The target was a MarR family protein from Actinomycetes, one of a group of bacterial transcriptional regulators. Its binding site combined a helical surface with arginine-rich strands and loops.

Target sequence: MRSGVRMIEGMSTSPARSGQWTFLTNHARVLLRIARDPEVRLRDVASGIGITERAAQIIVSDLEAGGYLTRERVGRRNRYTIDPTVALRHPSEAGHPVGDLLGAFLSRENTPGPGPDGAPDA

Starting design, a 70-residue helical minibinder: QSFVEMVEEKLQRVLKEAMEKGKSKEDFLKELDYYVEKYGKMAGDDKEAKLFIEDMLDNVVDDFDALKAQ

Predicted structure:
């Protein structure tokens, strides 16, 4: 017997990947993508993270309710504004504004994002 | 199946049928206006549902334009 681990569970799906943890929640991932492109379609946010558009919409509503962002309609696009001064929600992190999180990721991007895509893959 | 998932599914079907029938953008938008009014009323005071419906409408209009440009 190779491992004696629950082989039945291994045959049902991709169990190793379903158990992996990551540092960021999907709320953080949605917020970071919006910070990078304030006129992004939520469909594209969802696709980039690997969640449904419905899940992304719920996350945006959560972030709005927390005061982290607002949405306005500009023509046929939503435009998002982030308030970077709002504290992180967890009490252990509330000494930091959300701008500290955003700065950690966005400050490492030295190349301006070109306007239209045109990149074919990935 | 939630209300917003039902709306998304219905709007995708409206897009598919519009493309199959070769509808003009004007006729497609008229049909969408019907569903905007219908689902807007069903959403009532649910702001999240109304915002989701708006996002779905934007998606299908974008897809219609993209498919027509092909």
């Amino acid at each position: 017997m190779r491992s004696g681990v629950r082989m039945i569970e291994g045959m049902s799906t991709s169990p190793a990947r379903s158990g992996q943890w990551t540092f960021l929640t999907n709320h953080a991932r949605v917020l970071l993508r919006i910070a990078r492109d304030p006129e992004v379609r939520l469909r594209d946010v969802a696709s980039g993270i690997g969640i449904t558009e419905r899940a992304a919409q719920i996350i945006v509503s959560d972030l709005e309710a927390g005061g982290y962002l607002t949405r306005e309609r500009v023509g046929r696009r939503n435009r998002y504004t982030i308030d970077p001064t709002v504290a992180l929600r967890h009490p252990s992190e509330a000494g930091h504004p959300v701008g500290d999180l955003l700065g950690a990721f966005l400050s490492r991007e030295n190349t301006p994002g070109p306007g239209p895509d045109g990149a074919p893959d990935a | 199946q939630s209300f917003v998932e039902m709306v998304e599914e219905k709007l995708q079907r409206v897009l598919k049928e519009a493309m199959e029938k070769g509808k003009s953008k004007e006729d497609f938008l008229k049909e969408l206006d019907y569903y905007v009014e219908k689902y807007g009323k069903m959403a009532g005071d649910d702001k999240e549902a109304k915002l989701f419906i708006e996002d779905m409408l934007d998606n299908v209009v974008d897809d219609f334009d993209a498919l027509k440009a092909q």

On the target, the helical surface included L42, R43 and residues from E53 to A65, the strands carried R71, R73, R77, N78 and Y80, and the loops held R41 and R76. All structures and binding effects described here, however plausible, were computed rather than measured. Each step made replacements in the running best, initially the starting design.

## Step 1: D55→N and V61→K

In binder helix 3, D55 hydrogen-bonded to target N78 near the like-charged target E53, while V61 grazed target R76. The pair was predicted to be affinity-neutral. N55 packed against target L42 and hydrogen-bonded to E53, and binder K61 and D65 engaged R76, but these contacts brought no evident advantage.

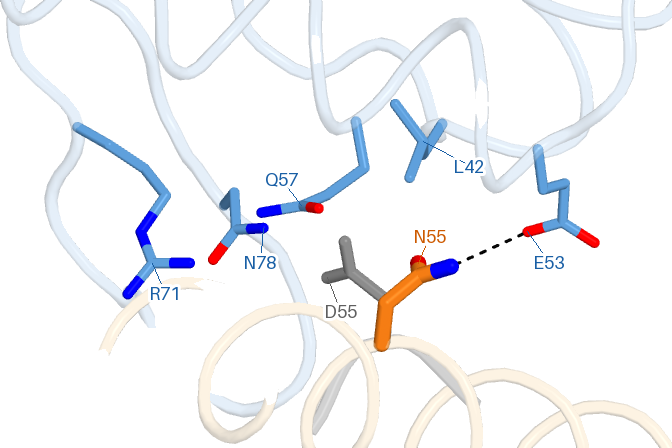
D55→N, with the old side chain gray, the new one orange, and target residues, including L42, E53 and N78, blue. Dashes in these pictures mark polar contacts in a single prediction; the discussion ignores those that don't recur across predictions.

## Step 2: E5→D and D65→S

Binder E5, in helix 1, lay against target R54 in a salt bridge, while D65, in helix 3, had no steady partner. The predictions suggested no real difference in affinity. The shorter D5 kept the bridge and S65 remained free, so probably little had changed.

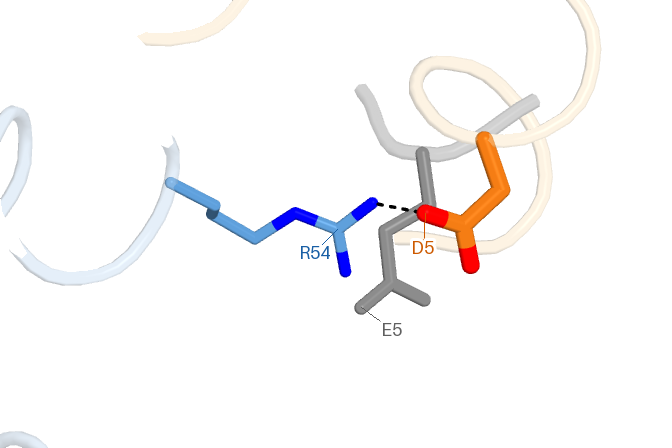
E5→D beside target R54.

## Step 3: L51→F and V61→W

In binder helix 3, L51 rested against target R71 and V61 brushed target R76. The modelled affinity roughly equalled that of the running best. F51 still met R71 and W61 found no lasting partner, so the added bulk apparently went unused.

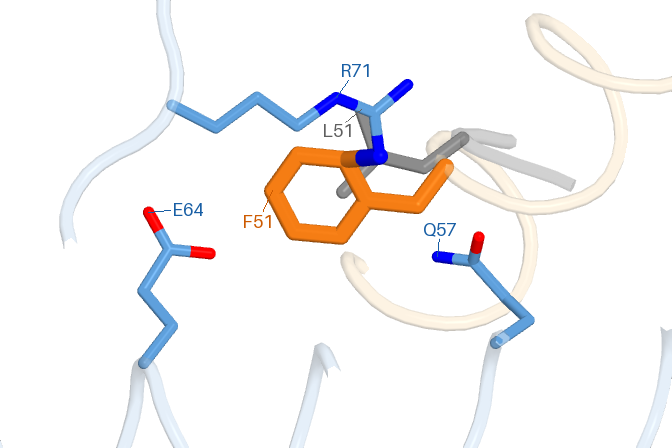
L51→F with target Q57, E64 and R71.

## Step 4: N59→W

Binder N59, in helix 3, packed against target R43 and hydrogen-bonded to target E53. Under this replacement, predicted affinity fell sharply. The variant could not be placed reliably; tryptophan may have been too large for this polar spot.

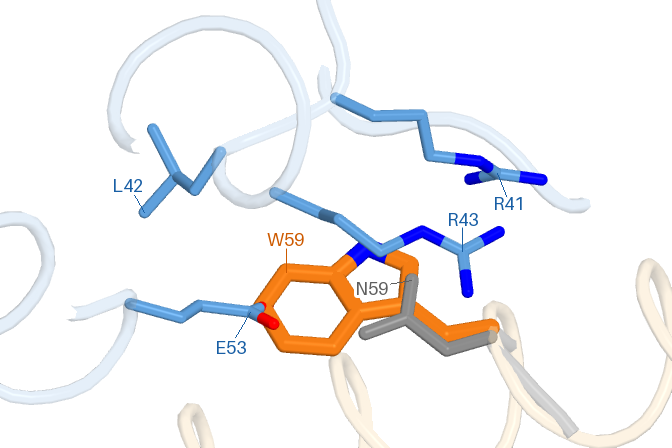
N59→W laid onto the earlier pose, with target R43 and E53.

## Step 5: V4→L

Binder V4, in helix 1, leaned on target R54. Leucine made predicted binding no different. L4 only skimmed R54, binder M56 left target E53, and binder D55 gained a hydrogen bond to target Q57, changes that perhaps cancelled out.

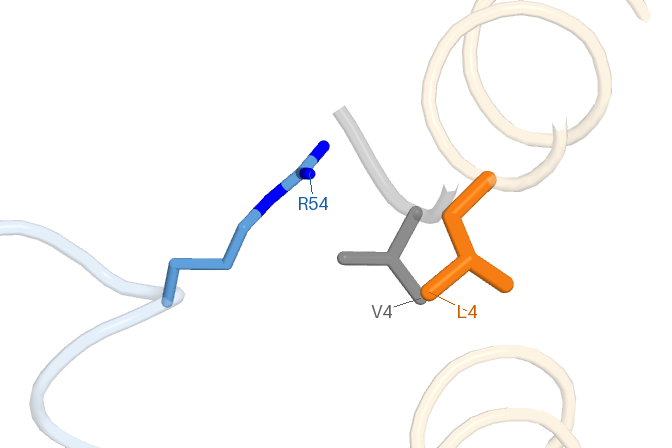
V4→L beside target R54.

## Step 6: D63→Q

Binder D63, in helix 3, formed a salt bridge with target R43. The computed effect of glutamine was strongly unfavorable for binding. No dependable pose emerged, suggesting that the charge pair helped anchor the helix.

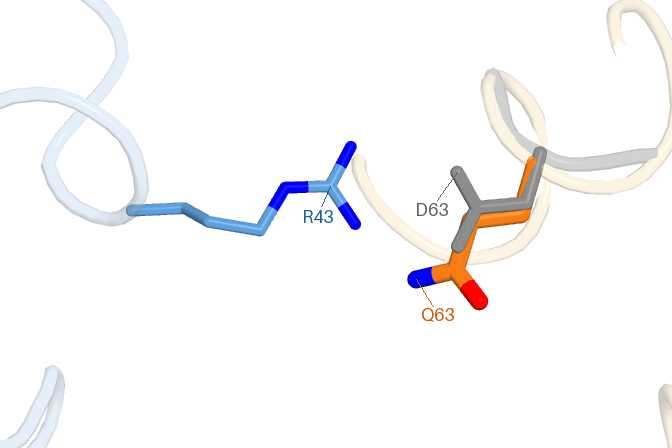
D63→Q laid onto the earlier pose, beside target R43.

## Step 7: D62→E

The neighboring binder residue, D62, formed a salt bridge with target R41. Its replacement was predicted to be affinity-reducing, and the binder's placement became uncertain. Because the charge was preserved, side-chain length probably mattered.

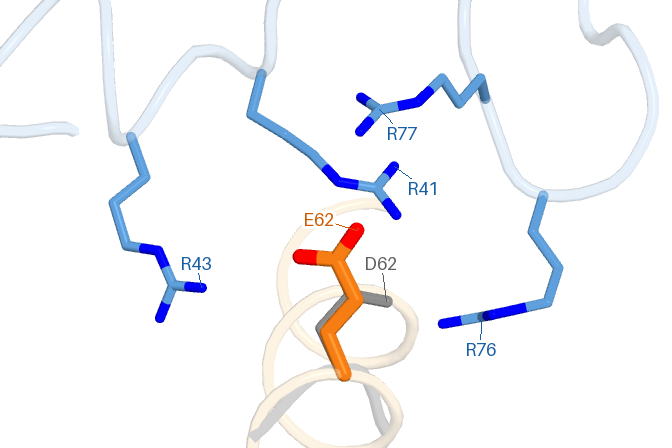
D62→E laid onto the earlier pose, with target R41, R43, R76 and R77.

## Step 8: V61→A

Binder V61 made only glancing contact with target R76. The modelling pointed to no real change in affinity. A61 had no steady partner, consistent with a peripheral position that had also tolerated lysine and tryptophan.

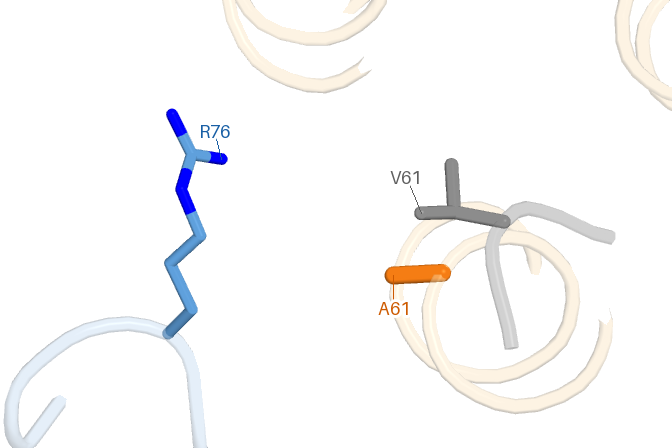
V61→A near target R76.

## Step 9: E48→R and D62→P

In binder helix 3, E48 hydrogen-bonded to target S61, and D62 paired with target R41. The variant's predicted affinity trailed that of the running best, and its pose was unresolved. Proline removed an acid and may have distorted the helix, while arginine brought positive charge toward a basic site; either could have been responsible.

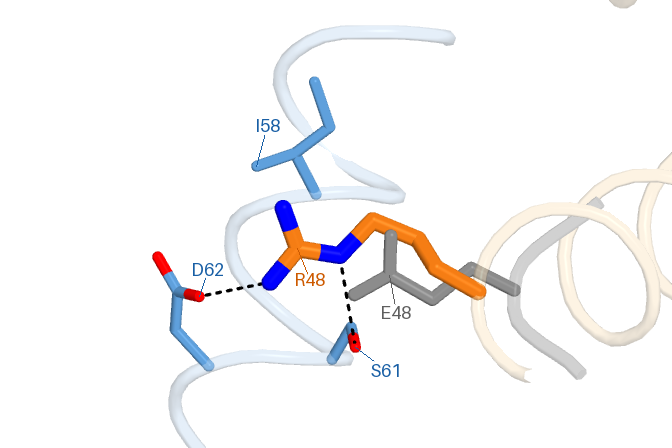
E48→R with target I58, S61 and D62.

## Step 10: L57→Q and D58→E

In binder helix 3, L57 had no steady partner, while D58 formed salt bridges with target R41 and R73. Under these replacements, predicted affinity rose sharply, and the variant displaced the starting design as the running best.

Binder Q57 hydrogen-bonded to R73 and lay against target R76. E58 kept the R41 bridge, packed against target R77, and hydrogen-bonded to target N78, including its backbone. L29 and D33 of binder helix 2 also engaged R76. Glutamate's reach plausibly helped, although this step did not separate the replacements.

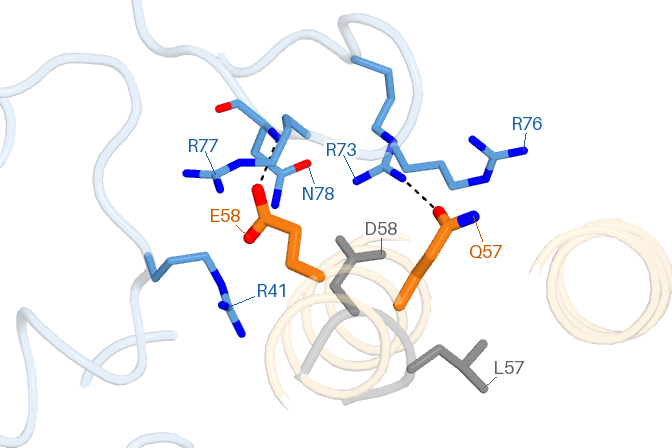
D58→E and L57→Q with target R41, R73, R76, R77 and N78.

## Step 11: E48→D

Binder E48 now scarcely reached target S61. Aspartate made predicted binding stronger and was carried forward. D48 hydrogen-bonded to S61, binder L51 met target Q57, and binder E54 bonded to target N78, although binder D55 lost a salt bridge to target R71. The shorter side chain may have seated the helix better.

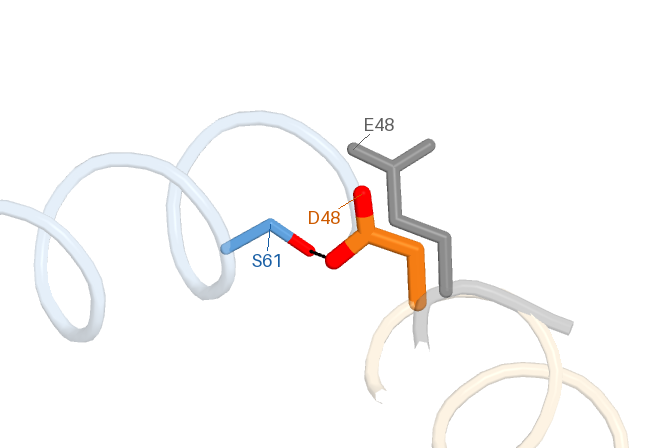
E48→D beside target S61.

## Step 12: E54→K and E58→N

Binder E54, in helix 3, paired with target R71 and touched target R73 and N78. Binder E58 now paired with R73, lay against target R77 and bonded to the N78 backbone. The computed effect was strongly unfavorable for binding. The pose shifted and both salt bridges vanished, leaving K54 against R73 and N58 at target R76. Losing acids among arginines was the likely cause.

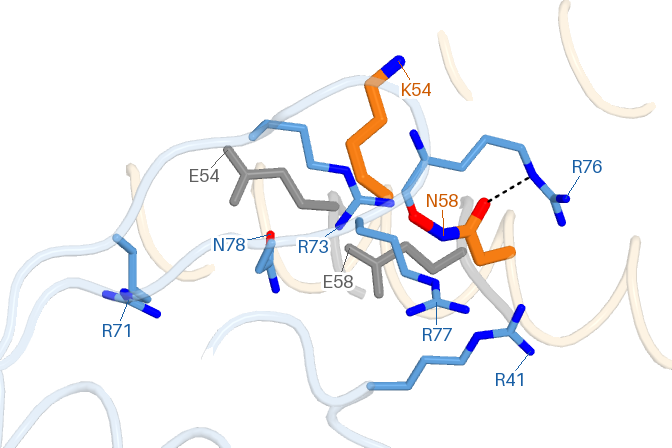
E58→N and E54→K with target R71, R73, R76, R77 and N78.

## Step 13: E58→D

This replacement restored the starting residue where binder E58 touched target R73, R77 and N78. It was predicted to be strongly affinity-reducing. D58 formed salt bridges with target R41 and R73 but missed R77 and the N78 backbone. Charge alone seemed insufficient, supporting a role for glutamate's length in step 10.

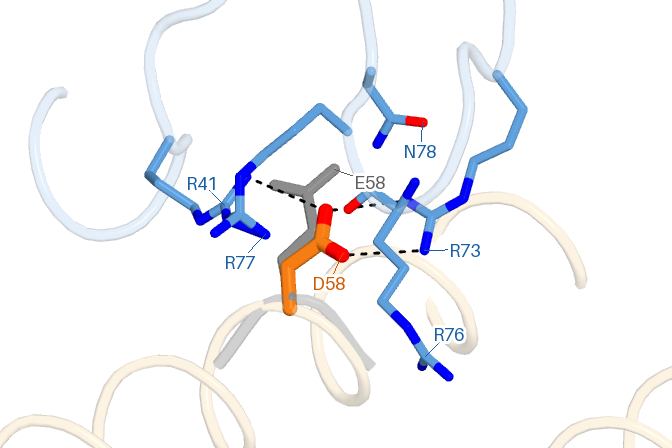
E58→D with target R41, R73, R77 and N78.

## Step 14: F52→Y and E58→D

In binder helix 3, F52 rested on target R54, and E58 engaged target R73, R77 and N78. The predictions indicated a large loss in affinity. Y52 lay against target Q57, and D58 again paired with target R41 and R73. Since E58→D alone had been costly, tyrosine's own effect remained unclear.

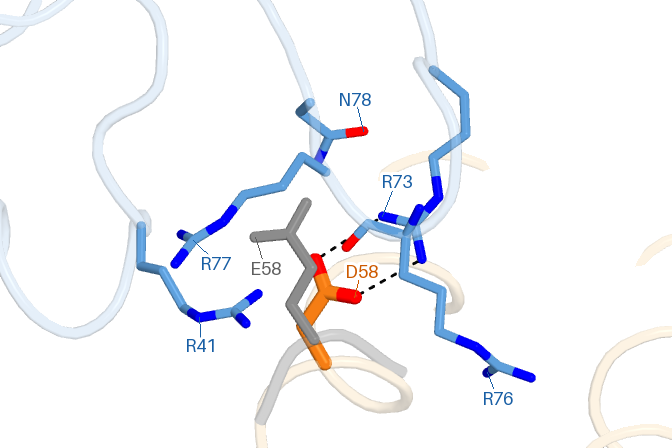
E58→D among target R41, R73, R76, R77 and N78.

## Step 15: D48→Y and D55→M

Binder D48 hydrogen-bonded to target S61, while binder D55 bonded to target Q57 and pressed against the like-charged target E53. The modelled affinity exceeded that of the running best, and both replacements were kept.

Y48 covered target I58, S61 and D62, hydrogen-bonding to that aspartate and making a backbone hydrogen bond with target Q57. M55 packed against target L42, E53 and Q57. Broader packing and relief of repulsion were plausible reasons, but neither replacement was tried alone.

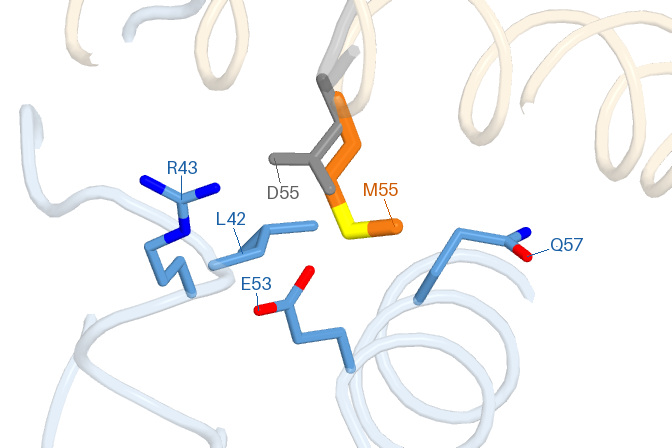
D55→M with target L42, R43, E53 and Q57.

## Step 16: E58→Q

Binder E58 still held target R73, R77 and the N78 backbone. Under this replacement, computed affinity dropped steeply. Q58 retained only the packing against R77, suggesting that length without charge was also insufficient.

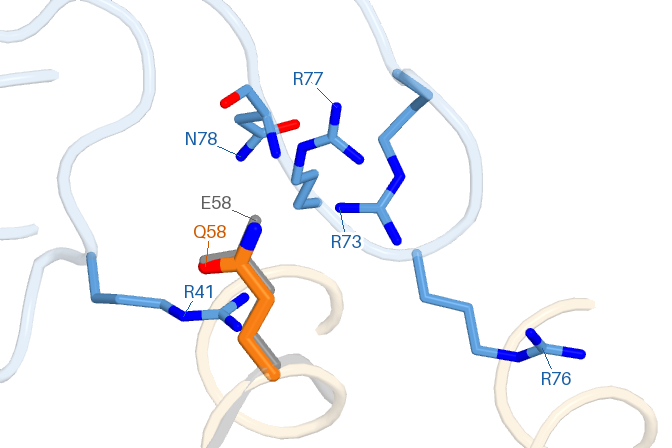
E58→Q with target R73, R77 and N78.

## Step 17: E58→L

Leucine put a nonpolar side chain where binder E58 met target R73, R77 and N78. It made predicted binding much weaker. No trustworthy pose was found, presumably because leucine could supply neither the salt bridge nor the hydrogen bond.

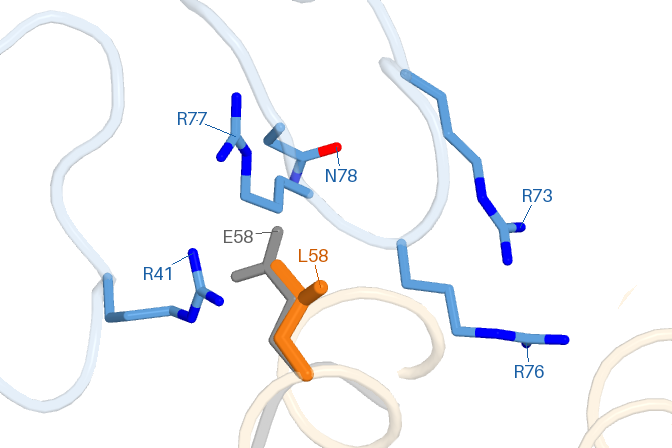
E58→L with target R73, R77 and N78.

## Step 18: L51→K and E58→D

Binder L51 nestled among target L42, Q57, V60, S61 and R71, while E58 engaged target R73, R77 and N78. The predicted effect was strongly unfavorable for binding. K51 touched only target Q57 and the like-charged R71, and D58 returned to target R41 and R73. E58→D could have explained the loss by itself, so any penalty from lysine was uncertain.

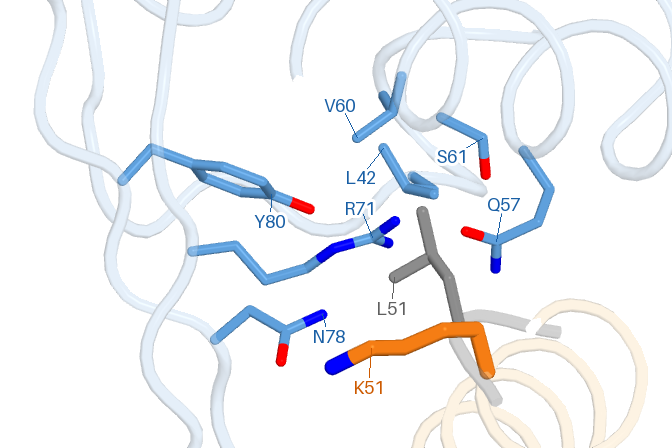
L51→K with target L42, Q57, V60, S61 and R71.

## The final design

The best design overall carried E48→Y, D55→M, L57→Q and D58→E, and was predicted to bind far better than the start, with a confidently modelled interface.

Final sequence: QSFVEMVEEKLQRVLKEAMEKGKSKEDFLKELDYYVEKYGKMAGDDKYAKLFIEMMQENVVDDFDALKAQ

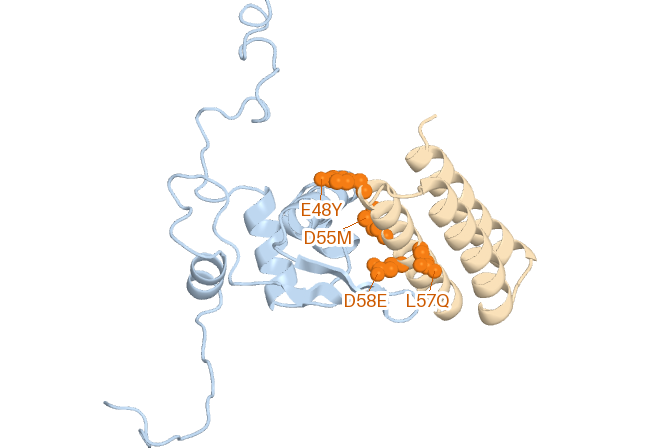
The final complex, with the target pale blue, the binder pale orange, and side chains that differ from the start as orange spheres.

The predictions favored a binder whose helix 3 presented acids to the target's arginines: E54 to R71, E58 to R73, D62 to R41 and D63 to R43. Binder position 58 appeared to need both the charge and the reach of glutamate, whereas aspartate was preferred at 62 and 63, and a compact, polar asparagine at 59. Binder Q57, L29 and D33 added contacts around target R76.

Against the target's helical surface, the predictions favored aromatic or nonpolar side chains, as in binder Y48, L51, F52 and M55, while the replacements tried at binder positions 4, 5, 61 and 65 mattered little. They argued against neutralizing or resizing the arginine-facing acids and against bulk at 59. Less certainly, because these came only in pairs, they also disfavored positive charge at 48, 51 or 54 and proline within helix 3.